The target is a SpoU-type tRNA/rRNA methyltransferase domain-containing protein from Myxococcia, possibly just one domain of it. Its site spans helices, a strand and nearby loops, mixing hydrophobic side chains with polar and positively charged ones.

Target sequence: MCFCSQNWLHLILDKPRIIANIAAIARLTTGLQISLHICGPLIFENNDKTKWRASLDYLQHTCIHFHQNIFRCLHVLEKKPWIIEIGSLSTIWESSFQIGDCLILGPEIGHISPQIMQKLSYRKLSIPQPGPIRSLNLAQCASIVTFEAIRQIYNSHTFLP

Starting minibinder, 77 residues: PTKEELIKQAEVIIKMYIKFLRENGEELAAVLEAAIKEGASKEALEKIVKDVQKYLKQMYKFFKGLADDVLEELKKQ

Co-folded model of the target and the binder:
Amino acid sequence: MCFCSQNWLHLILDKPRIIANIAAIARLTTGLQISLHICGPLIFENNDKTKWRASLDYLQHTCIHFHQNIFRCLHVLEKKPWIIEIGSLSTIWESSFQIGDCLILGPEIGHISPQIMQKLSYRKLSIPQPGPIRSLNLAQCASIVTFEAIRQIYNSHTFLP
Amino acid sequence: PTKEELIKQAEVIIKMYIKFLRENGEELAAVLEAAIKEGASKEALEKIVKDVQKYLKQMYKFFKGLADDVLEELKKQ
């Protein structure tokens, strides 16, 4: 397995549907030197390859990995991942993120498989929000959870890449 | 975009595709090895390979589409 030597975190997107969200997240992960894992099956809504092309400069500097599905992705991971899920009893503020942690974000449409949700039943975290619906954009969620993880890691270390 | 910028984009696309092939080849090899050790049937092994082939074809079309877009722009130069 070949990962970048300075990856603080692994961000896993399960079945992302919107290329614009992936491009925005790839900019985030490139700027923060974290690994981005994109898990199929991939069926893109509003397939706009121009946004992928505009992102190519970022992508040459980051570790982006494509996996056939999330099960293949989880097979190669070292750490048991966290699932970011609306309505979980524990929040990202109550977690203890560490260097090398893996964070799963579900698809914009549909759900992470029940098999994965059950296997990781004690590893679910929510982003606190007052609304009762899935209102936050996938790239917004990625930014929020990534920076909370970085905040926790930075407070326990004096190192930031 | 300049001709130099388009050549750089083509280089990035090719490098990403090569990396994609290597990583997914390694993943397939590991999956098949584990399945063989667990005594998977010939039919189960064939399905694993067929599903990966379908996935590789899909991703090839994606990367080819990006490369074709760059070639189209280079022809305008």

All structures and binding effects here are computed, so experiments might show something different. Edits are always to the binder, and each design is made from the running best, initially the starting sequence.

Q: Ala30, in helix 1, has no steady target contact. How does predicted affinity respond to Ala30 to Ser?

A: It holds steady, and the edit is dropped. Ser30 only grazes target His75, apparently too lightly to matter.

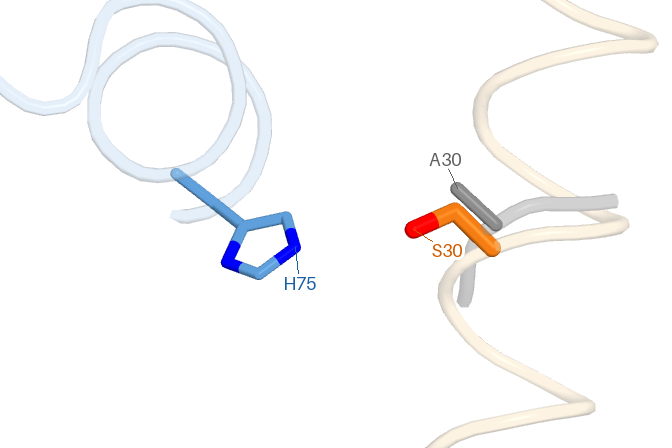
Ala30 to Ser beside target His75, with the old side chain gray, the new one orange and target residues blue. Dashes in these pictures mark polar contacts in a single prediction; the text goes by what most predictions agree on, which may be fewer bonds.

Q: Ile13 rests on target Leu56, Glu27 hydrogen-bonds to target His67 and touches Val76, and Gly65 grazes target Lys49. Do Ile13 to Tyr, Glu27 to Asn and Gly65 to Tyr affect binding at all?

A: Yes, they weaken predicted binding. Tyr13 hydrogen-bonds to target Trp52, and Tyr65 to target Asn47 and Lys49, but Asn27 loses the His67 bond. Bonds to target Arg53 and Gln68 also vanish, so the losses may outweigh the gains.

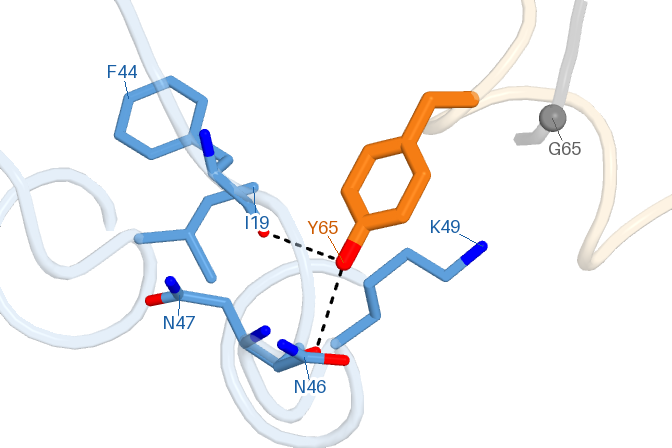
Gly65 to Tyr with target Phe44, Asn47 and Lys49.

Q: Lys19 hydrogen-bonds to the backbone of target Ile64, while Lys61 has no steady partner. With Lys19 to Ser and Lys61 to Phe, is binding tighter or looser?

A: Looser, in the prediction. Ser19 seems too short to keep that bond and merely brushes target Met1, while Phe61 finds no lasting contact.

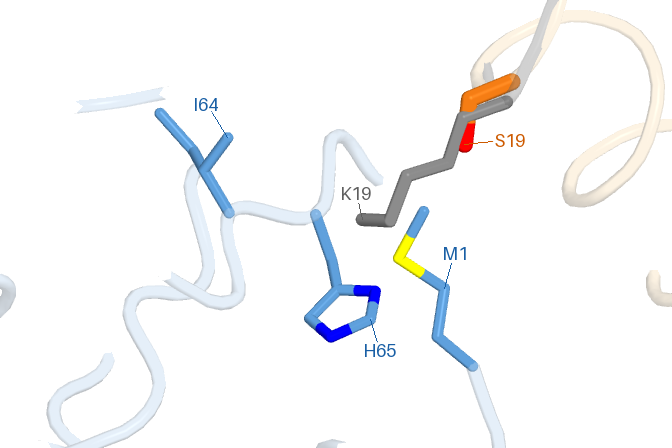
Lys19 to Ser with target Met1, Ile64 and His65.

Q: Phe62, in helix 2, lies against target Trp52. Does Phe62 to Ser weaken or strengthen the grip?

A: It weakens the modelled grip. Ser62 only skims target Phe44, and losing the ring probably leaves a gap in this aromatic patch.

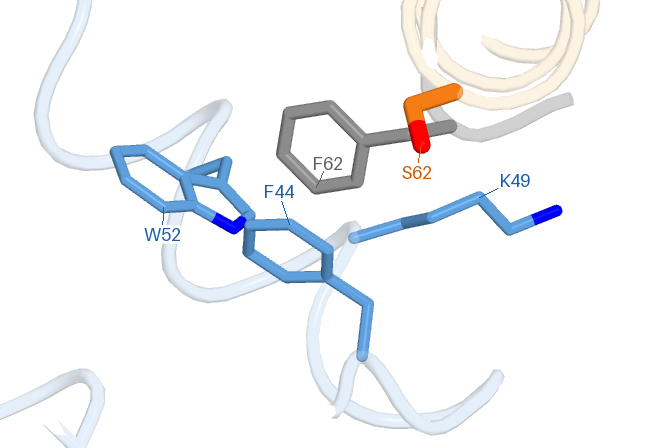
Phe62 to Ser with target Phe44, Lys49 and Trp52.

Q: Tyr55 lies along target His67 and Gln68, bonding to the His67 backbone, and Phe62 meets target Trp52. What happens to predicted affinity with Tyr55 to Glu and Phe62 to Tyr?

A: It falls sharply. The binder cannot be placed reliably, so there are no contacts to interpret. Losing the Tyr55 ring is a plausible cause, though neither edit is isolated.

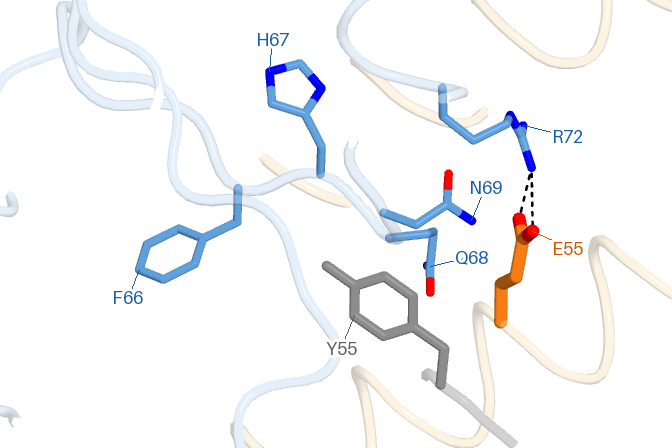
Tyr55 to Glu with target Phe66, His67 and Gln68.

Q: In helix 1, Gln9 hydrogen-bonds to target Arg53 and touches Leu56, while Val12 sits on target Leu56 and Gln60. Do Gln9 to Glu and Val12 to Ile do anything to binding?

A: Yes, they strengthen predicted binding, and this becomes the running best. Glu9 forms a salt bridge with target Arg53, Ile12 keeps the same partners, and binder Asp69 pairs with target Lys49. Charge pairing, fuller packing or both may help.

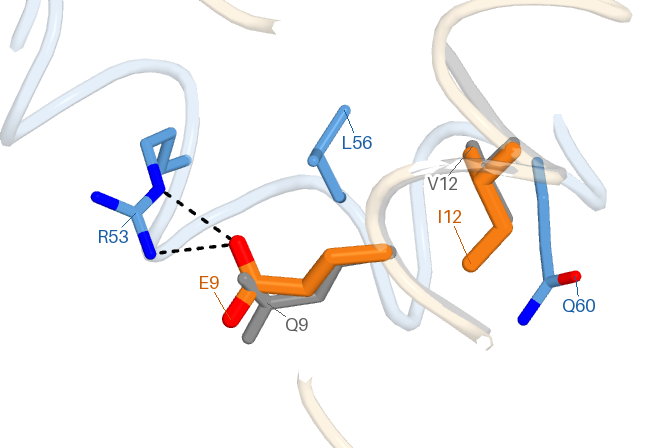
Gln9 to Glu and Val12 to Ile with target Arg53, Leu56 and Gln60.

Q: Val52, in helix 2, just reaches target Gln68. Does the Val52 to His variant bind more tightly or more loosely than the running best?

A: More tightly, as modelled, and the edit is kept. His52 hydrogen-bonds to target Arg72, which a valine side chain cannot do. Binder Tyr55 adds bonds to the target backbone at Phe66 and Gln68, suggesting better seating, and binder Asp69 switches its salt bridge to target Arg53.

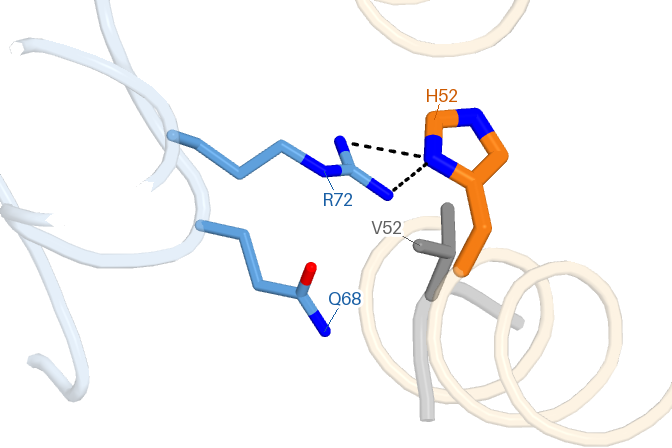
Val52 to His with target Gln68 and Arg72.

Q: Phe20 rests on target Phe66, Glu23 hydrogen-bonds to target His65, and Glu73 pairs with target Arg53. Do Phe20 to Trp, Glu23 to Leu and Glu73 to Arg weaken or strengthen the grip?

A: They greatly weaken the predicted grip. Trp20 keeps its partner, but Leu23 cannot make the hydrogen bond, and Arg73 puts positive charge beside target Arg53. Binder Lys19 also loses its bond. Repulsion and lost bonds likely both contribute.

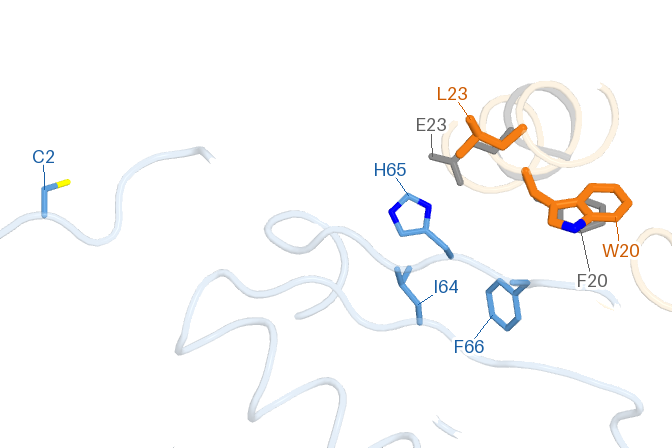
Glu23 to Leu and Phe20 to Trp with target Ile64, His65 and Phe66.

Q: Ala30 now brushes target His75, the Asp51 backbone bonds to target Gln68, and Leu66 touches target Lys49 and Trp52. How does predicted affinity change with Ala30 to Ser, Asp51 to Ser and Leu66 to Ile?

A: It rises, and all three edits carry forward. Ser30 and Ser51 bond to target His75 and Gln68 respectively, through both side chain and backbone, while Ile66 keeps only target Trp52. The added bonds may explain the gain, although Ala30 to Ser alone is neutral in the starting design.

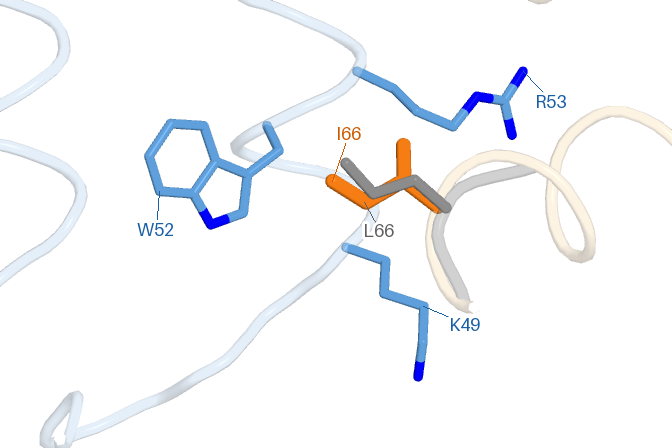
Leu66 to Ile with target Lys49, Trp52 and Arg53.

Q: Lys8, in helix 1, lightly touches target Gln60. Does Lys8 to Ala affect binding at all?

A: Not really, it is predicted to be neutral and is not kept. Ala8 has no steady contact, suggesting that the original touch adds little.

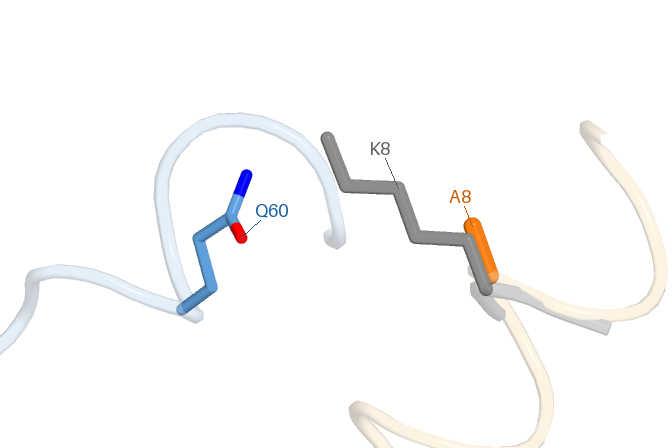
Lys8 to Ala with target Gln60.

Q: Val31 sits on target Arg72 and His75, Tyr55 bonds along the target backbone from Phe66 to Gln68, and Phe62 meets target Trp52. With Val31 to Ala, Tyr55 to Lys and Phe62 to Ile, is binding tighter or looser?

A: Far looser, by prediction, with no trustworthy placement of the binder. Both designs that replace Tyr55 end this way, which hints at its importance, but both also change Phe62.

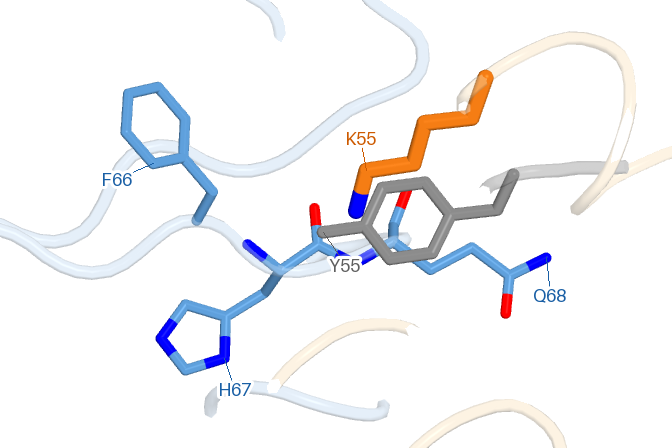
Tyr55 to Lys with target Phe66, His67 and Gln68.

Q: Lys8 skims target Gln60, and Phe62 leans on target Trp52. Do Lys8 to Ile and Phe62 to His weaken or strengthen the grip?

A: Neither, the computed grip is essentially unchanged, and the running best stands. Ile8 has no steady partner, and His62 only grazes target Phe44 and Asn47. A ring may fill this space better than serine, though the contacts do not explain the difference.

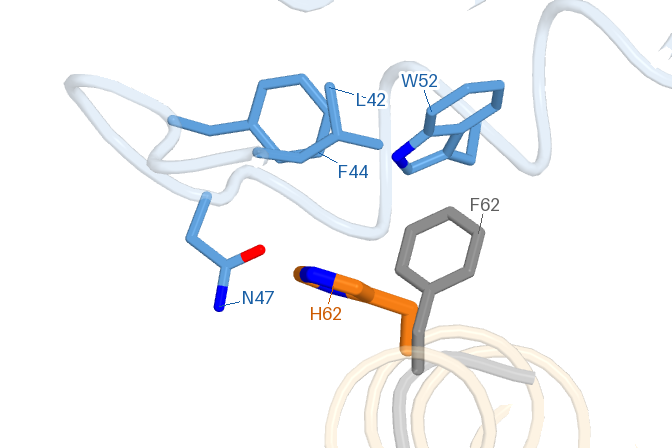
Phe62 to His with target Phe44, Asn47 and Trp52.

Q: Glu26 brushes target Met1 and Cys2, Glu27 bonds to target His67 amid Met1, Arg72 and Val76, and Gly65 grazes target Lys49. What do Glu26 to Ile, Glu27 to Thr and Gly65 to Gln do to predicted affinity?

A: It holds steady, and none is kept. Ile26 has no stable contact, Thr27 retains only target Arg72 and Val76, and Gln65 settles against target Lys49. New packing may offset the lost bond.

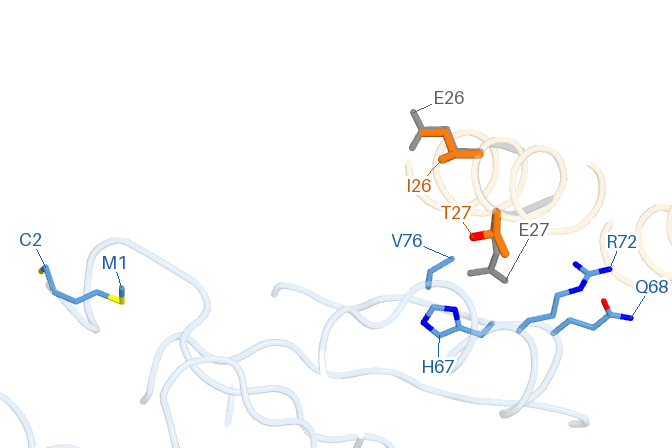
Glu27 to Thr and Glu26 to Ile with target Met1, His67, Arg72 and Val76.

Q: Asn24 bonds to the backbone of target Phe66, Ala34 just reaches target His75, and Phe62 rests on target Trp52. Do Asn24 to Asp, Ala34 to Val and Phe62 to Gln do anything to binding?

A: Yes, they weaken predicted binding. Val34 presses against target His75, but Asp24 and Gln62 lose their partners. Aspartate lacks asparagine's hydrogen-bond donor and glutamine lacks a ring, and either could matter.

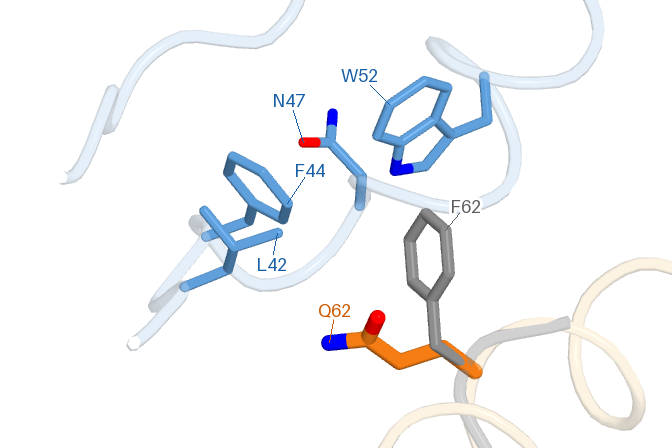
Phe62 to Gln with target Phe44, Asn47 and Trp52.

Q: Glu9 pairs with target Arg53, and Glu27 bonds to target His67 beside Arg72. Does the variant with Glu9 to Arg and Glu27 to Trp bind more tightly or more loosely?

A: Much more loosely, as modelled. Arg9 pairs with target Asp57 instead, Trp27 keeps only target Arg72, and binder Ser30 and Val31 lose hold of target His75. Removing two acids near arginines may be costly, and the bulky tryptophan may displace its neighbours.

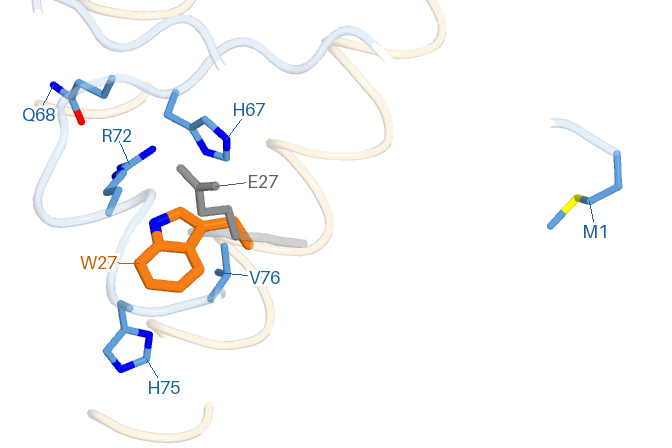
Glu27 to Trp with target His67, Arg72, His75 and Val76.

Q: Asp69, in helix 2, forms a salt bridge with target Arg53. Does Asp69 to Ser weaken or strengthen the grip?

A: Neither, in the prediction, so Asp69 stays. Ser69 hydrogen-bonds to target Arg53 and touches Lys49, which may suffice while binder Glu9 and Glu73 supply negative charge.

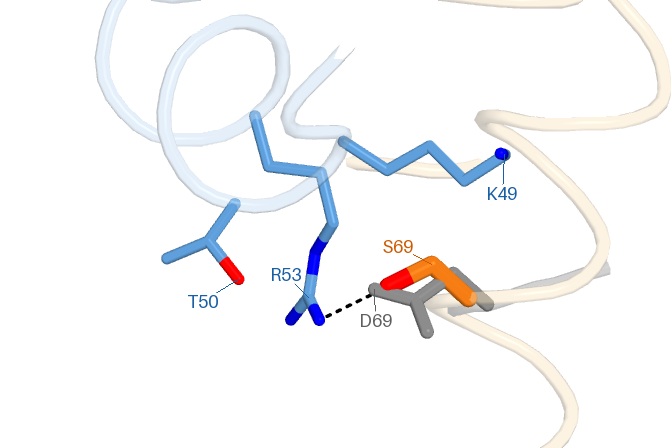
Asp69 to Ser with target Lys49, Thr50 and Arg53.

Q: Ala34, in helix 1, grazes target His75. How does predicted affinity respond to Ala34 to Val alone?

A: It holds steady, and the edit is dropped. Val34 packs against target His75, but binder Ser30 loses its backbone bond there, perhaps an even trade. This points to positions 24 and 62 for the earlier loss involving Val34.

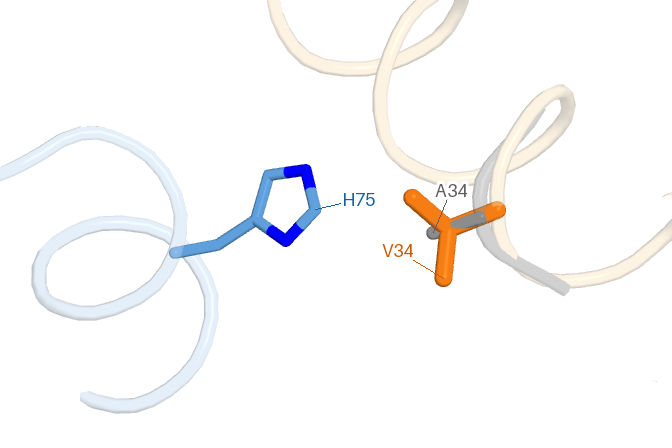
Ala34 to Val with target His75.

Q: Ile66, in helix 2, sits against target Trp52. Does Ile66 to Val change binding at all?

A: Not really, predicted binding is similar, and Ile66 stays. Val66 touches target Trp52 and Arg53, so the smaller branched side chain seems adequate.

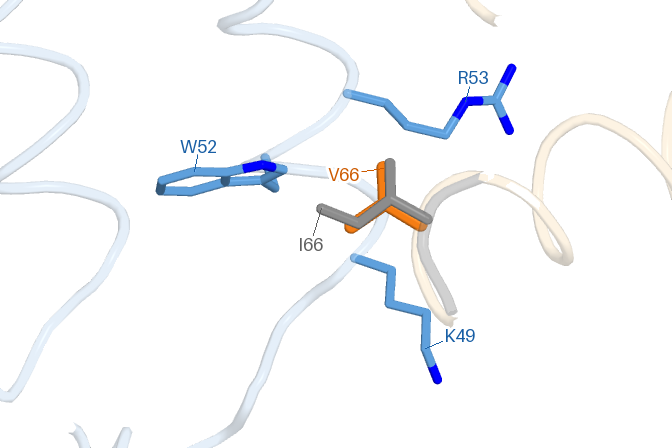
Ile66 to Val with target Lys49, Trp52 and Arg53.

The best design overall combines Gln9 to Glu, Val12 to Ile, Ala30 to Ser, Asp51 to Ser, Val52 to His and Leu66 to Ile. It is predicted to bind far better than the start, with a confidently modelled interface.

Final sequence: PTKEELIKEAEIIIKMYIKFLRENGEELASVLEAAIKEGASKEALEKIVKSHQKYLKQMYKFFKGIADDVLEELKKQ

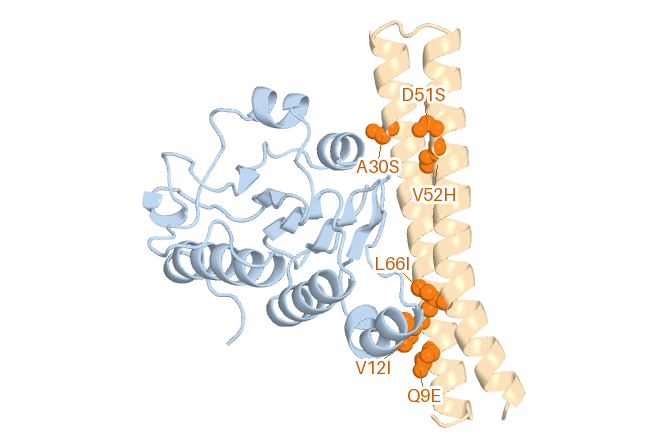
The final complex, with the target pale blue, the binder pale orange and side chains that differ from the start as orange spheres.

The predictions favor a binder that hydrogen-bonds along the target strand from Ile64 to His67 and the adjoining Gln68, using Lys19, Glu23, Asn24, Glu27, Ser51 and Tyr55. Nearby, polar His52 and Ser30 suit target Arg72 and His75. Target Arg53 is best met by acids at binder positions 9 and 73, with aspartate or serine at 69.

They also favor hydrophobic cover: binder Ile12 and Ile13 on target Leu56, binder Phe20, Met59 and Phe63 on target Phe66, and a ring at binder position 62 with isoleucine or valine at 66 near target Trp52. They disfavor serine at 62 and, on the less certain evidence of combined edits, replacing Tyr55, placing arginine at 9 or 73, putting tryptophan at 27, or giving up the hydrogen bonds at 19, 23 and 24.